Client: The target is cellulose synthase from Burkholderiales, possibly just one domain of it: MESIIQILKLNDLKSGVSRKTGNPYEMQDAECLLLKEDGSIDQVGVLQVPKSLRDKALPGVYTGSFALHSNFASRRIEAVLTDLTPVPPGTYGTPKAPNPAKQA

The starting minibinder is: MSFKELFRKFIEFAERSNDLEEIAERLYRLLNGDVDLSPEGKELARRIMERLSDYPEAIVPYETPEGPNFIIRDKEKALKAFRRVLKEQ

Folding the sequences together gives this model.
Amino acid sequence: MESIIQILKLNDLKSGVSRKTGNPYEMQDAECLLLKEDGSIDQVGVLQVPKSLRDKALPGVYTGSFALHSNFASRRIEAVLTDLTPVPPGTYGTPKAPNPAKQA
Amino acid sequence: MSFKELFRKFIEFAERSNDLEEIAERLYRLLNGDVDLSPEGKELARRIMERLSDYPEAIVPYETPEGPNFIIRDKEKALKAFRRVLKEQ
Repeated sequence: MESIIQILKLNDLKSGVSRKTGNPYEMQDAECLLLKEDGSIDQVGVLQVPKSLRDKALPGVYTGSFALHSNFASRRIEAVLTDLTPVPPGTYGTPKAPNPAKQA
Repeated sequence: MSFKELFRKFIEFAERSNDLEEIAERLYRLLNGDVDLSPEGKELARRIMERLSDYPEAIVPYETPEGPNFIIRDKEKALKAFRRVLKEQ
């Protein structure tokens, strides 16, 4: 499952100790735009960045790969970011307003 | 009884299973609940978790407040990663 995303900012690292396991944990979110195929903004949101991708999560435009997964503790279905592939120049390089002739 | 022995037995289970979600859930339970509470065992579990992040083609660990969760992407690659990580310990 792929989506076009723009990372605007990697937020501060959140760290703590799991009450369940006693192990330290780290979580990190990024402020993102979900982009439509024409490069226009679809949604604005926050995306958790797994540790394996933190070094790749610089501000920029990416094809983000996601997996749907049921959290083993909460049973909530989550969209987990699994890969970031930088967008080649010219693929989504010109964000445009939604088609103004038909949609407003 | 030791966490290292528990992890070895987990790998044997994973070798026999054809269900990636089953393998991931067993790993979740091993790392999040029913393990040796010794400081040595906890440290080994933490190191294994950290090392698995180096194999994103095989497995994607991600942290939650309830503990690490896992997506296994490829059984063969995950088994190789599990065996390699155990051997390094």

Consultant: All the structures and binding effects we discuss are computed predictions, not measurements.

Client: The first candidate is Y28R/E50S. Binder Y28 lies against target F72, and binder E50 grazes target K51. Does predicted binding go up, down or stay flat?

Consultant: Down, sharply. No reliable binding pose emerges. Trading an aromatic ring for a charged side chain beside target F72 is a plausible cause, though E50S could contribute.

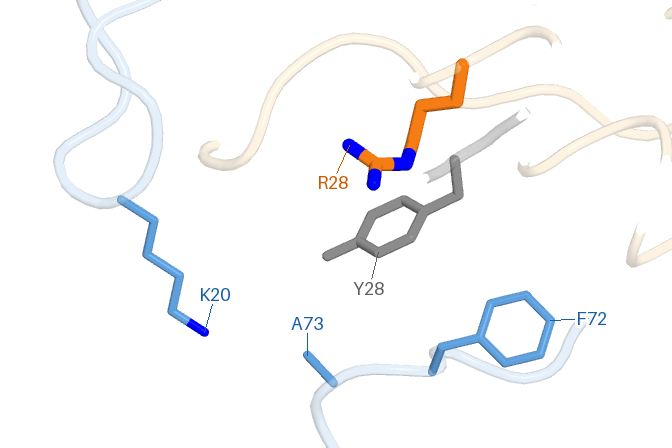
Y28R near target K20, F72 and A73, with the old side chain gray, the new one orange and target residues blue. Each close-up shows one of several predicted models, with close polar atoms joined by dashes; the text follows the consensus of the predictions, so the two can differ.

Client: Take Y28A/R46L/E66R/I71R. The old residues touch target F72, P24, A73 and the H69/V80 pair, respectively. Is modelled binding tighter or looser?

Consultant: Much looser, with no dependable pose. Losing the ring at binder position 28 and putting a charge against target V80 could both hurt, but the mutations cannot be separated.

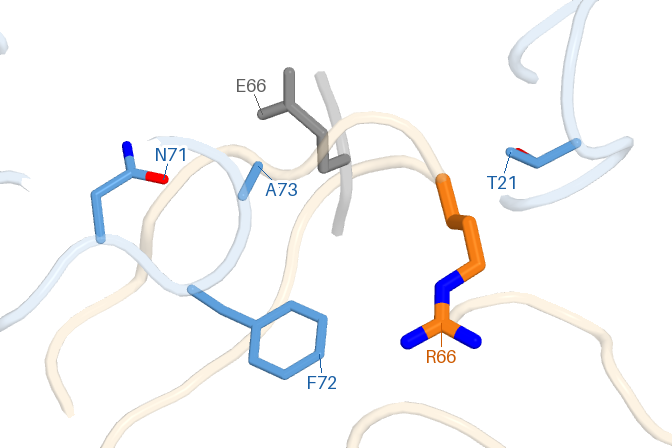
E66R with target T21, N71, F72 and A73.

Client: In E63R/T64N/G67Q/I71H, binder E63 touches target E26 and makes a backbone hydrogen bond to Q48. Binder T64 brushes target M27 and N71, binder G67 brushes target S18, and binder I71 rests on target H69 and V80. Is predicted binding increased, decreased or unchanged?

Consultant: Greatly decreased, and the binder's placement is uncertain. Replacing glycine may strain the loop, while histidine may suit target V80 less than isoleucine does.

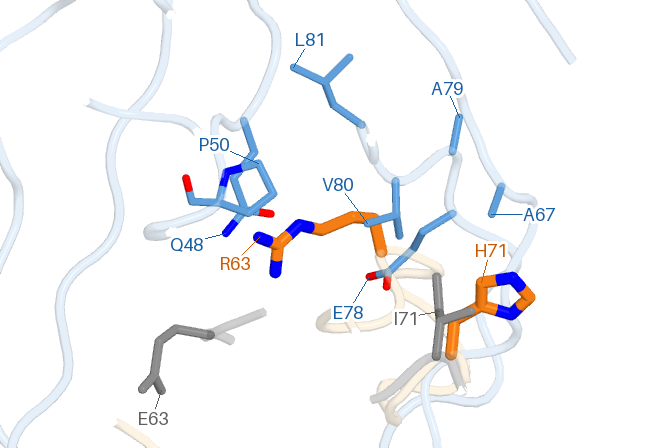
E63R and I71H, laid onto the earlier design's pose, with target Q48, P50, A67, E78, A79, V80 and L81.

Client: Consider K4E/E21F/V60F/R73K. Binder K4 has no steady contact, and E21, in helix 2, touches target F72. Binder V60, in strand 1, rests on target T82, which binder R73 grazes. Does this retain less predicted affinity than the start?

Consultant: No, it holds more, and becomes the working design. Binder F21 covers target H69, S70 and F72, while binder F60 reaches target P50, L53, L81 and T82. Binder E4 and K73 add no contacts. Elsewhere, binder R29 gains a hydrogen bond to the target F72 backbone. The rings probably bury more surface, though neither is tested alone.

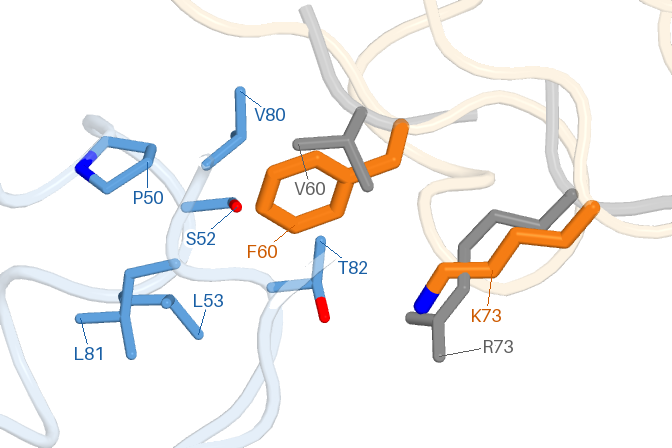
V60F and R73K with target P50, S52, L53, V80, L81 and T82.

Client: Next is F21D/A24P/P65D/E66D. Binder F21 has those contacts, and A24 touches target F72. Binder P65 lies on target Y25 and M27, with a backbone hydrogen bond to S18, and binder E66 meets target K20 and A73. Would predicted binding be unaffected?

Consultant: No, it would drop steeply, leaving no credible pose. Aspartates replace nonpolar surfaces at positions 21 and 65, and proline may distort helix 2.

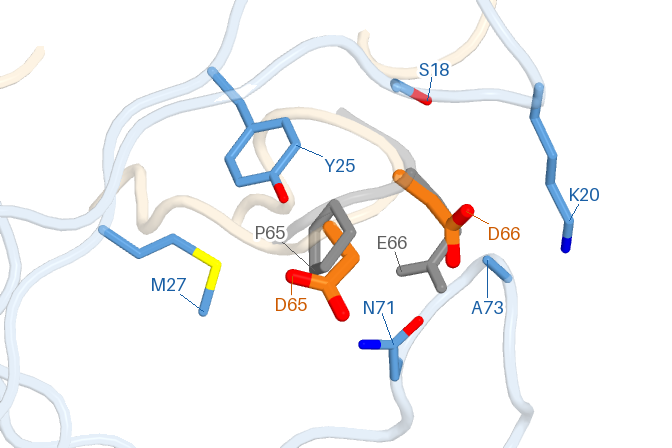
E66D and P65D with target S18, K20, Y25, M27, N71 and A73.

Client: What about Y28I/F60N/Y62H/N69L? Binder Y28 and F60 sit as described. Binder Y62 contacts target P50, H69 and V80 and hydrogen-bonds to H69 and E78. Binder N69 touches target H69, N71 and F72, hydrogen-bonding to the F72 backbone. Up, down or flat?

Consultant: Far down in the prediction, without a trustworthy pose. Large rings give way to smaller groups, and leucine's side chain cannot hydrogen-bond as asparagine's does. Any of these losses might matter.

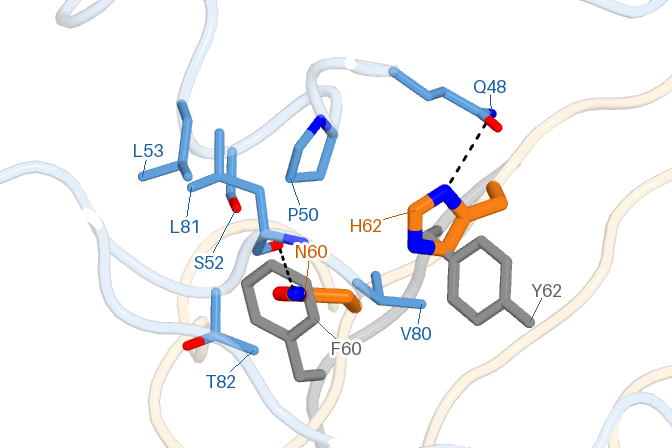
Y62H and F60N with target Q48, P50, S52, L53, V80, L81 and T82.

Client: R16K/S53Y changes helices 1 and 3, where neither old residue now touches the target steadily. Tighter or looser than the working design?

Consultant: Much tighter, as modelled, so both mutations carry forward. Binder Y53 settles against target K51, while binder K16 makes no steady contact. A ring can lie along lysine's hydrocarbon stem, which makes S53Y the likelier contributor, though it is not isolated.

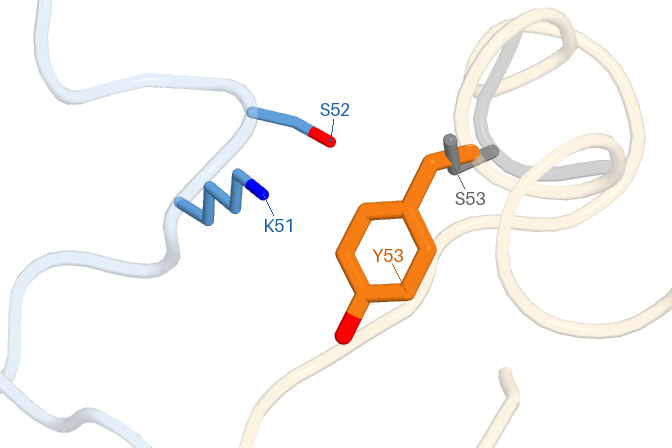
S53Y with target K51 and S52.

Client: F21E/P65E replaces the binder ring on target H69, S70 and F72, and the proline at target S18, Y25 and M27. How would you classify the effect?

Consultant: Predicted binding is greatly decreased. Binder E21 only skims target S70 and F72. Binder E65 keeps target Y25 but loses M27 and the backbone bond to S18. Flexible, charged glutamates probably cover these surfaces less well than rings do.

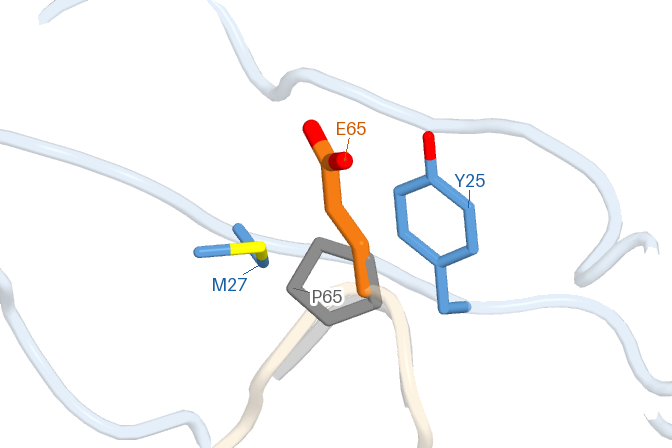
P65E with target Y25 and M27.

Client: Now R29F/E66I. Binder R29 hydrogen-bonds to the target F72 backbone but sits near the like charge of target K20. Binder E66 touches target A73. Is less affinity retained?

Consultant: Yes, far less is predicted. Binder F29 rests on target F72 without the hydrogen bond, and binder I66 meets target K20. Binder F21, Y62 and N69 all lose packing against target H69. That suggests a shift in the interface that outweighs any relief from charge repulsion.

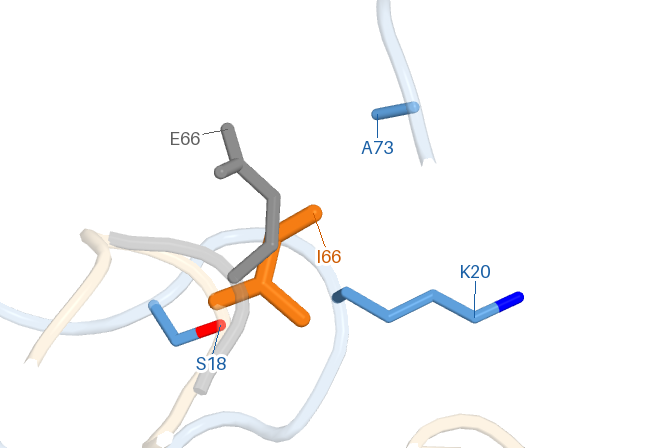
E66I with target S18, K20 and A73.

Client: In P56H/F70M, binder loop residue P56 grazes target S52, and F70, in strand 2, makes a backbone hydrogen bond to target H69. Is it true that binding would be unaffected?

Consultant: No, it is expected to fall a long way. Binder H56 lies against target S52, and binder M70 keeps the backbone bond. Packing is lost between binder E63 and target K51, and between binder N69 and target H69. The old residues may support the binder's shape, but the contacts leave so large a drop unexplained.

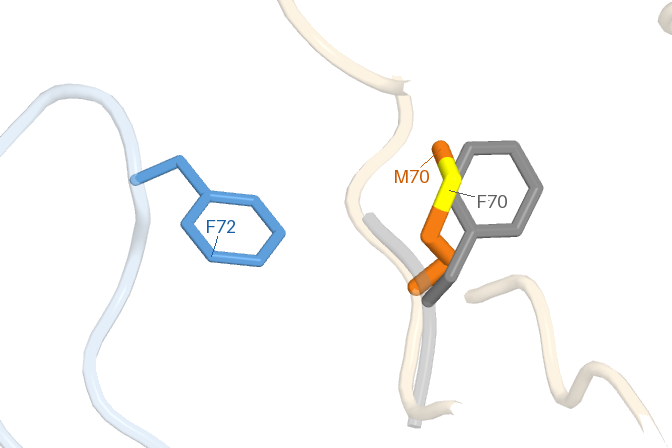
F70M with target F72.

Client: F10L/F82L alters binder helices 1 and 4, at positions with no steady target contact. Up, down or flat?

Consultant: Up, by prediction, and this becomes the working design. Neither leucine touches the target steadily, so contacts do not explain the gain. The binder's own packing might be responsible.

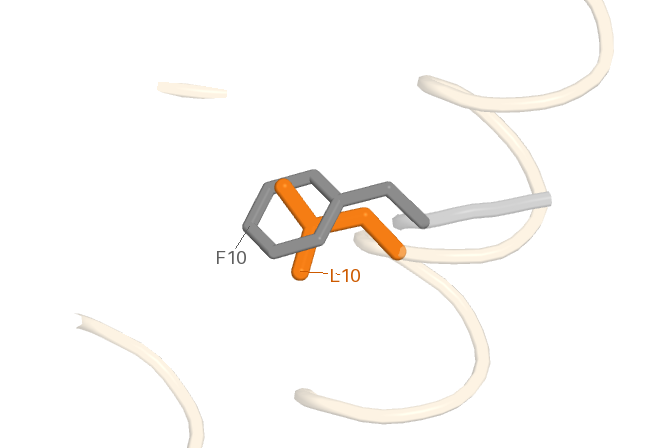
F10L, with no target residue close enough to be drawn.

Client: Take F21E/N69S. Binder F21 covers target H69, S70 and F72. Binder N69 touches target H69 and F72 and bonds to the F72 backbone. Tighter or looser?

Consultant: The predicted hold is much looser. Binder E21 hydrogen-bonds to target H69 but loses the ring's packing, and binder S69 hardly reaches the target. Hydrogen bonds from binder Y28 to target K20 and binder Y62 to target E78 also disappear. The new bond apparently cannot repay those losses.

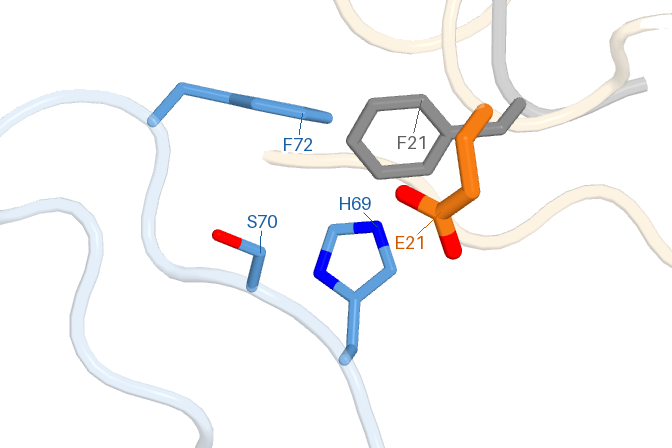
F21E with target H69, S70 and F72.

Client: In Y28M/N32T/E63W/I71S, binder Y28 lies on target F72 and hydrogen-bonds to K20, while binder N32 brushes target K20 and T21. Binder E63 has backbone-mediated bonds with target Q48 and K51 and packs against the latter. Binder I71 rests on target H69 and V80. Increased, decreased or unchanged?

Consultant: Heavily decreased in the prediction, with no settled pose. Methionine lacks tyrosine's hydroxyl, tryptophan may crowd the loop, and serine offers little nonpolar surface. Their individual shares are unknown.

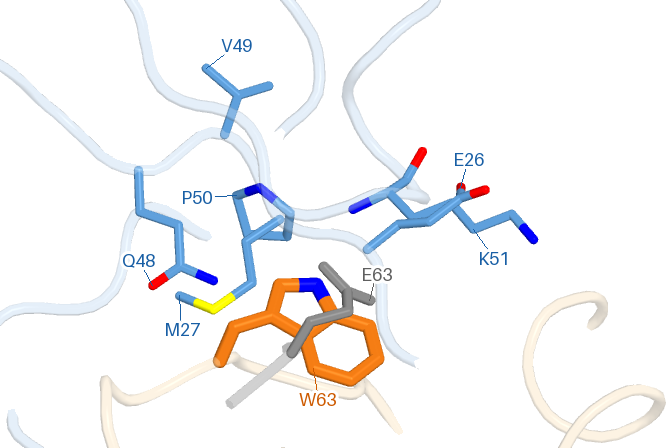
E63W, laid onto the earlier design's pose, with target E26, M27, Q48, V49, P50 and K51.

Client: Then A24L/E63Q/E66W/I71M. Binder A24 touches target F72, binder E66 meets target K20 and A73, and binder E63 and I71 sit as just described. Does it retain less affinity?

Consultant: Yes, much less is expected, and no convincing pose forms. Leucine may be too bulky beside target F72, and losing both glutamates could weaken attraction to the target's nearby lysines.

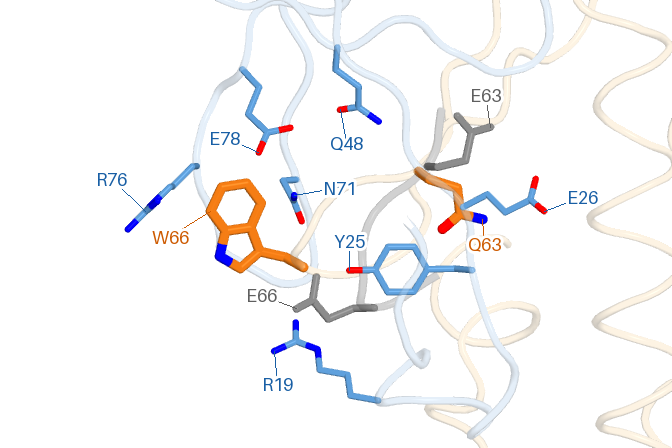
E63Q and E66W with target R19, Y25, E26, Q48, N71, R76 and E78.

Client: F21L/T64F changes the ring on target H69, S70 and F72, plus a loop threonine that skims target Y25, M27 and N71. Would binding be unaffected?

Consultant: No, predicted binding drops severely, and the pose is unresolved. Leucine lacks the flat ring, but the starting design holds a pose with glutamate there, so crowding by binder F64 is also a suspect.

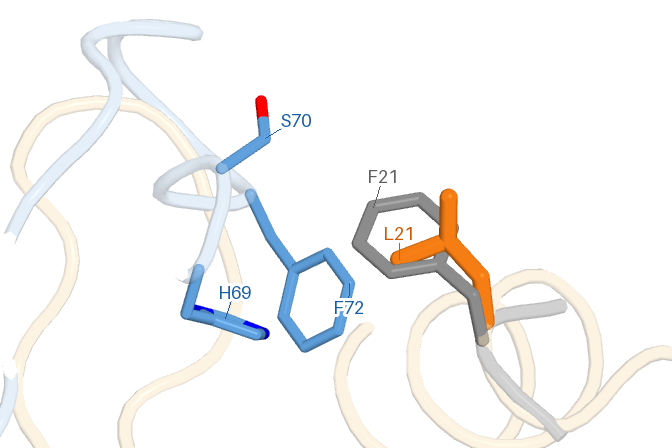
F21L, laid onto the earlier design's pose, with target H69, S70 and F72.

Client: Consider F21Y/A24I/Y62L/E66Y. Binder F21 and A24 flank target F72, binder Y62 bonds to target H69 and E78, and binder E66 touches target K20 and A73. Up, down or flat?

Consultant: Well down, as computed, with no pose to rely on. Leucine cannot supply binder Y62's hydrogen bonds, and isoleucine may crowd target F72. This says little about F21Y itself.

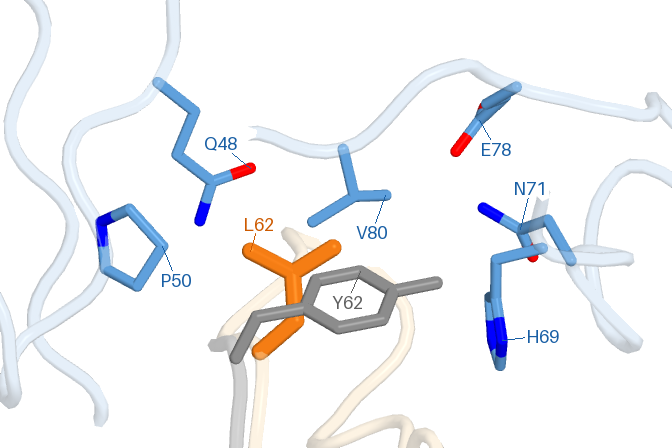
Y62L with target Q48, P50, H69, N71, E78 and V80.

Client: And F21Y/Y28V? Binder F21 covers target H69, S70 and F72, and binder Y28 lies on target F72 while bonding to K20. Tighter or looser?

Consultant: Looser in the prediction, though not drastically. Binder Y21 keeps the ring's contacts and adds hydrogen bonds to target R75 and the S70 backbone. Binder V28 still touches target F72 but loses the K20 bond, and binder R29 loses its bond to the F72 backbone. Those losses may outweigh the gains, so tyrosine at 21 remains an open question.

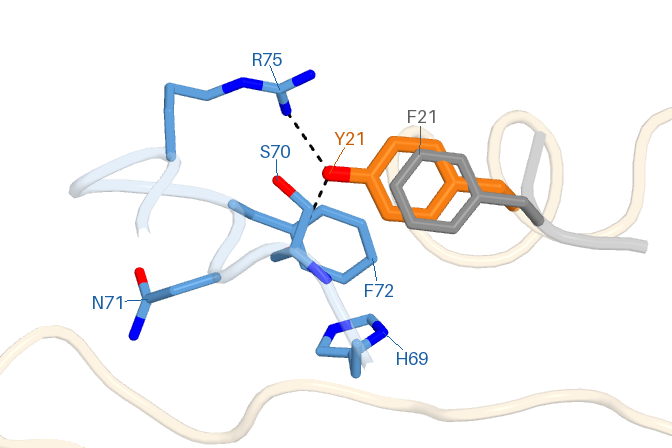
F21Y with target H69, S70, N71, F72 and R75.

Client: Which design is best overall?

Consultant: The one carrying K4E/F10L/R16K/E21F/S53Y/V60F/R73K/F82L. It has a confidently modelled interface and is predicted to bind far better than the start: MSFEELFRKLIEFAEKSNDLFEIAERLYRLLNGDVDLSPEGKELARRIMERLYDYPEAIFPYETPEGPNFIIKDKEKALKALRRVLKEQ

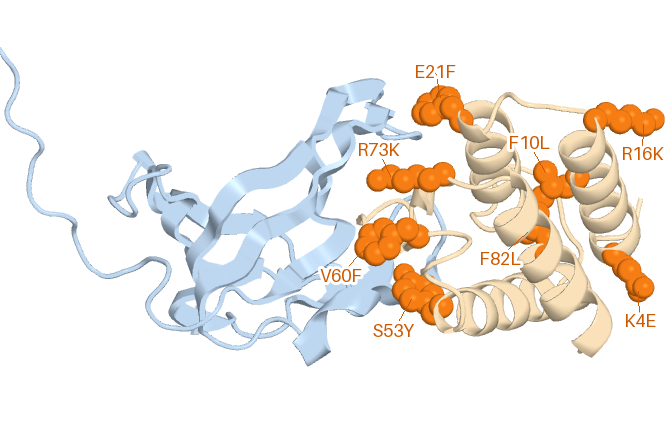
The final complex, with the target pale blue, the binder pale orange and side chains that differ from the start as orange spheres.

Client: What does this target want from a binder?

Consultant: The predictions favor surrounding target F72 and H69 with an aromatic ring at binder position 21, a small residue at 24 and tyrosine at 28, while binder R29 and N69 hydrogen-bond to the F72 backbone. Binder Y28 and D34 engage target K20, by a hydrogen bond and a salt bridge.

Along the binder's strands, they favor F60 against target P50, L53 and T82, nonpolar I71 against target H69 and V80, and Y62, which combines packing with hydrogen bonds to target H69 and E78. Backbone bonds from binder E63, P65 and F70 appear to align the chains, and binder Y53 adds a ring against target K51.

They disfavor acidic replacements for binder F21 and P65, smaller or more polar substitutes for the interface rings, and extra bulk at 24 or in the loop from 63 to 67. Since every candidate combines mutations, these preferences are inferences from groups of changes.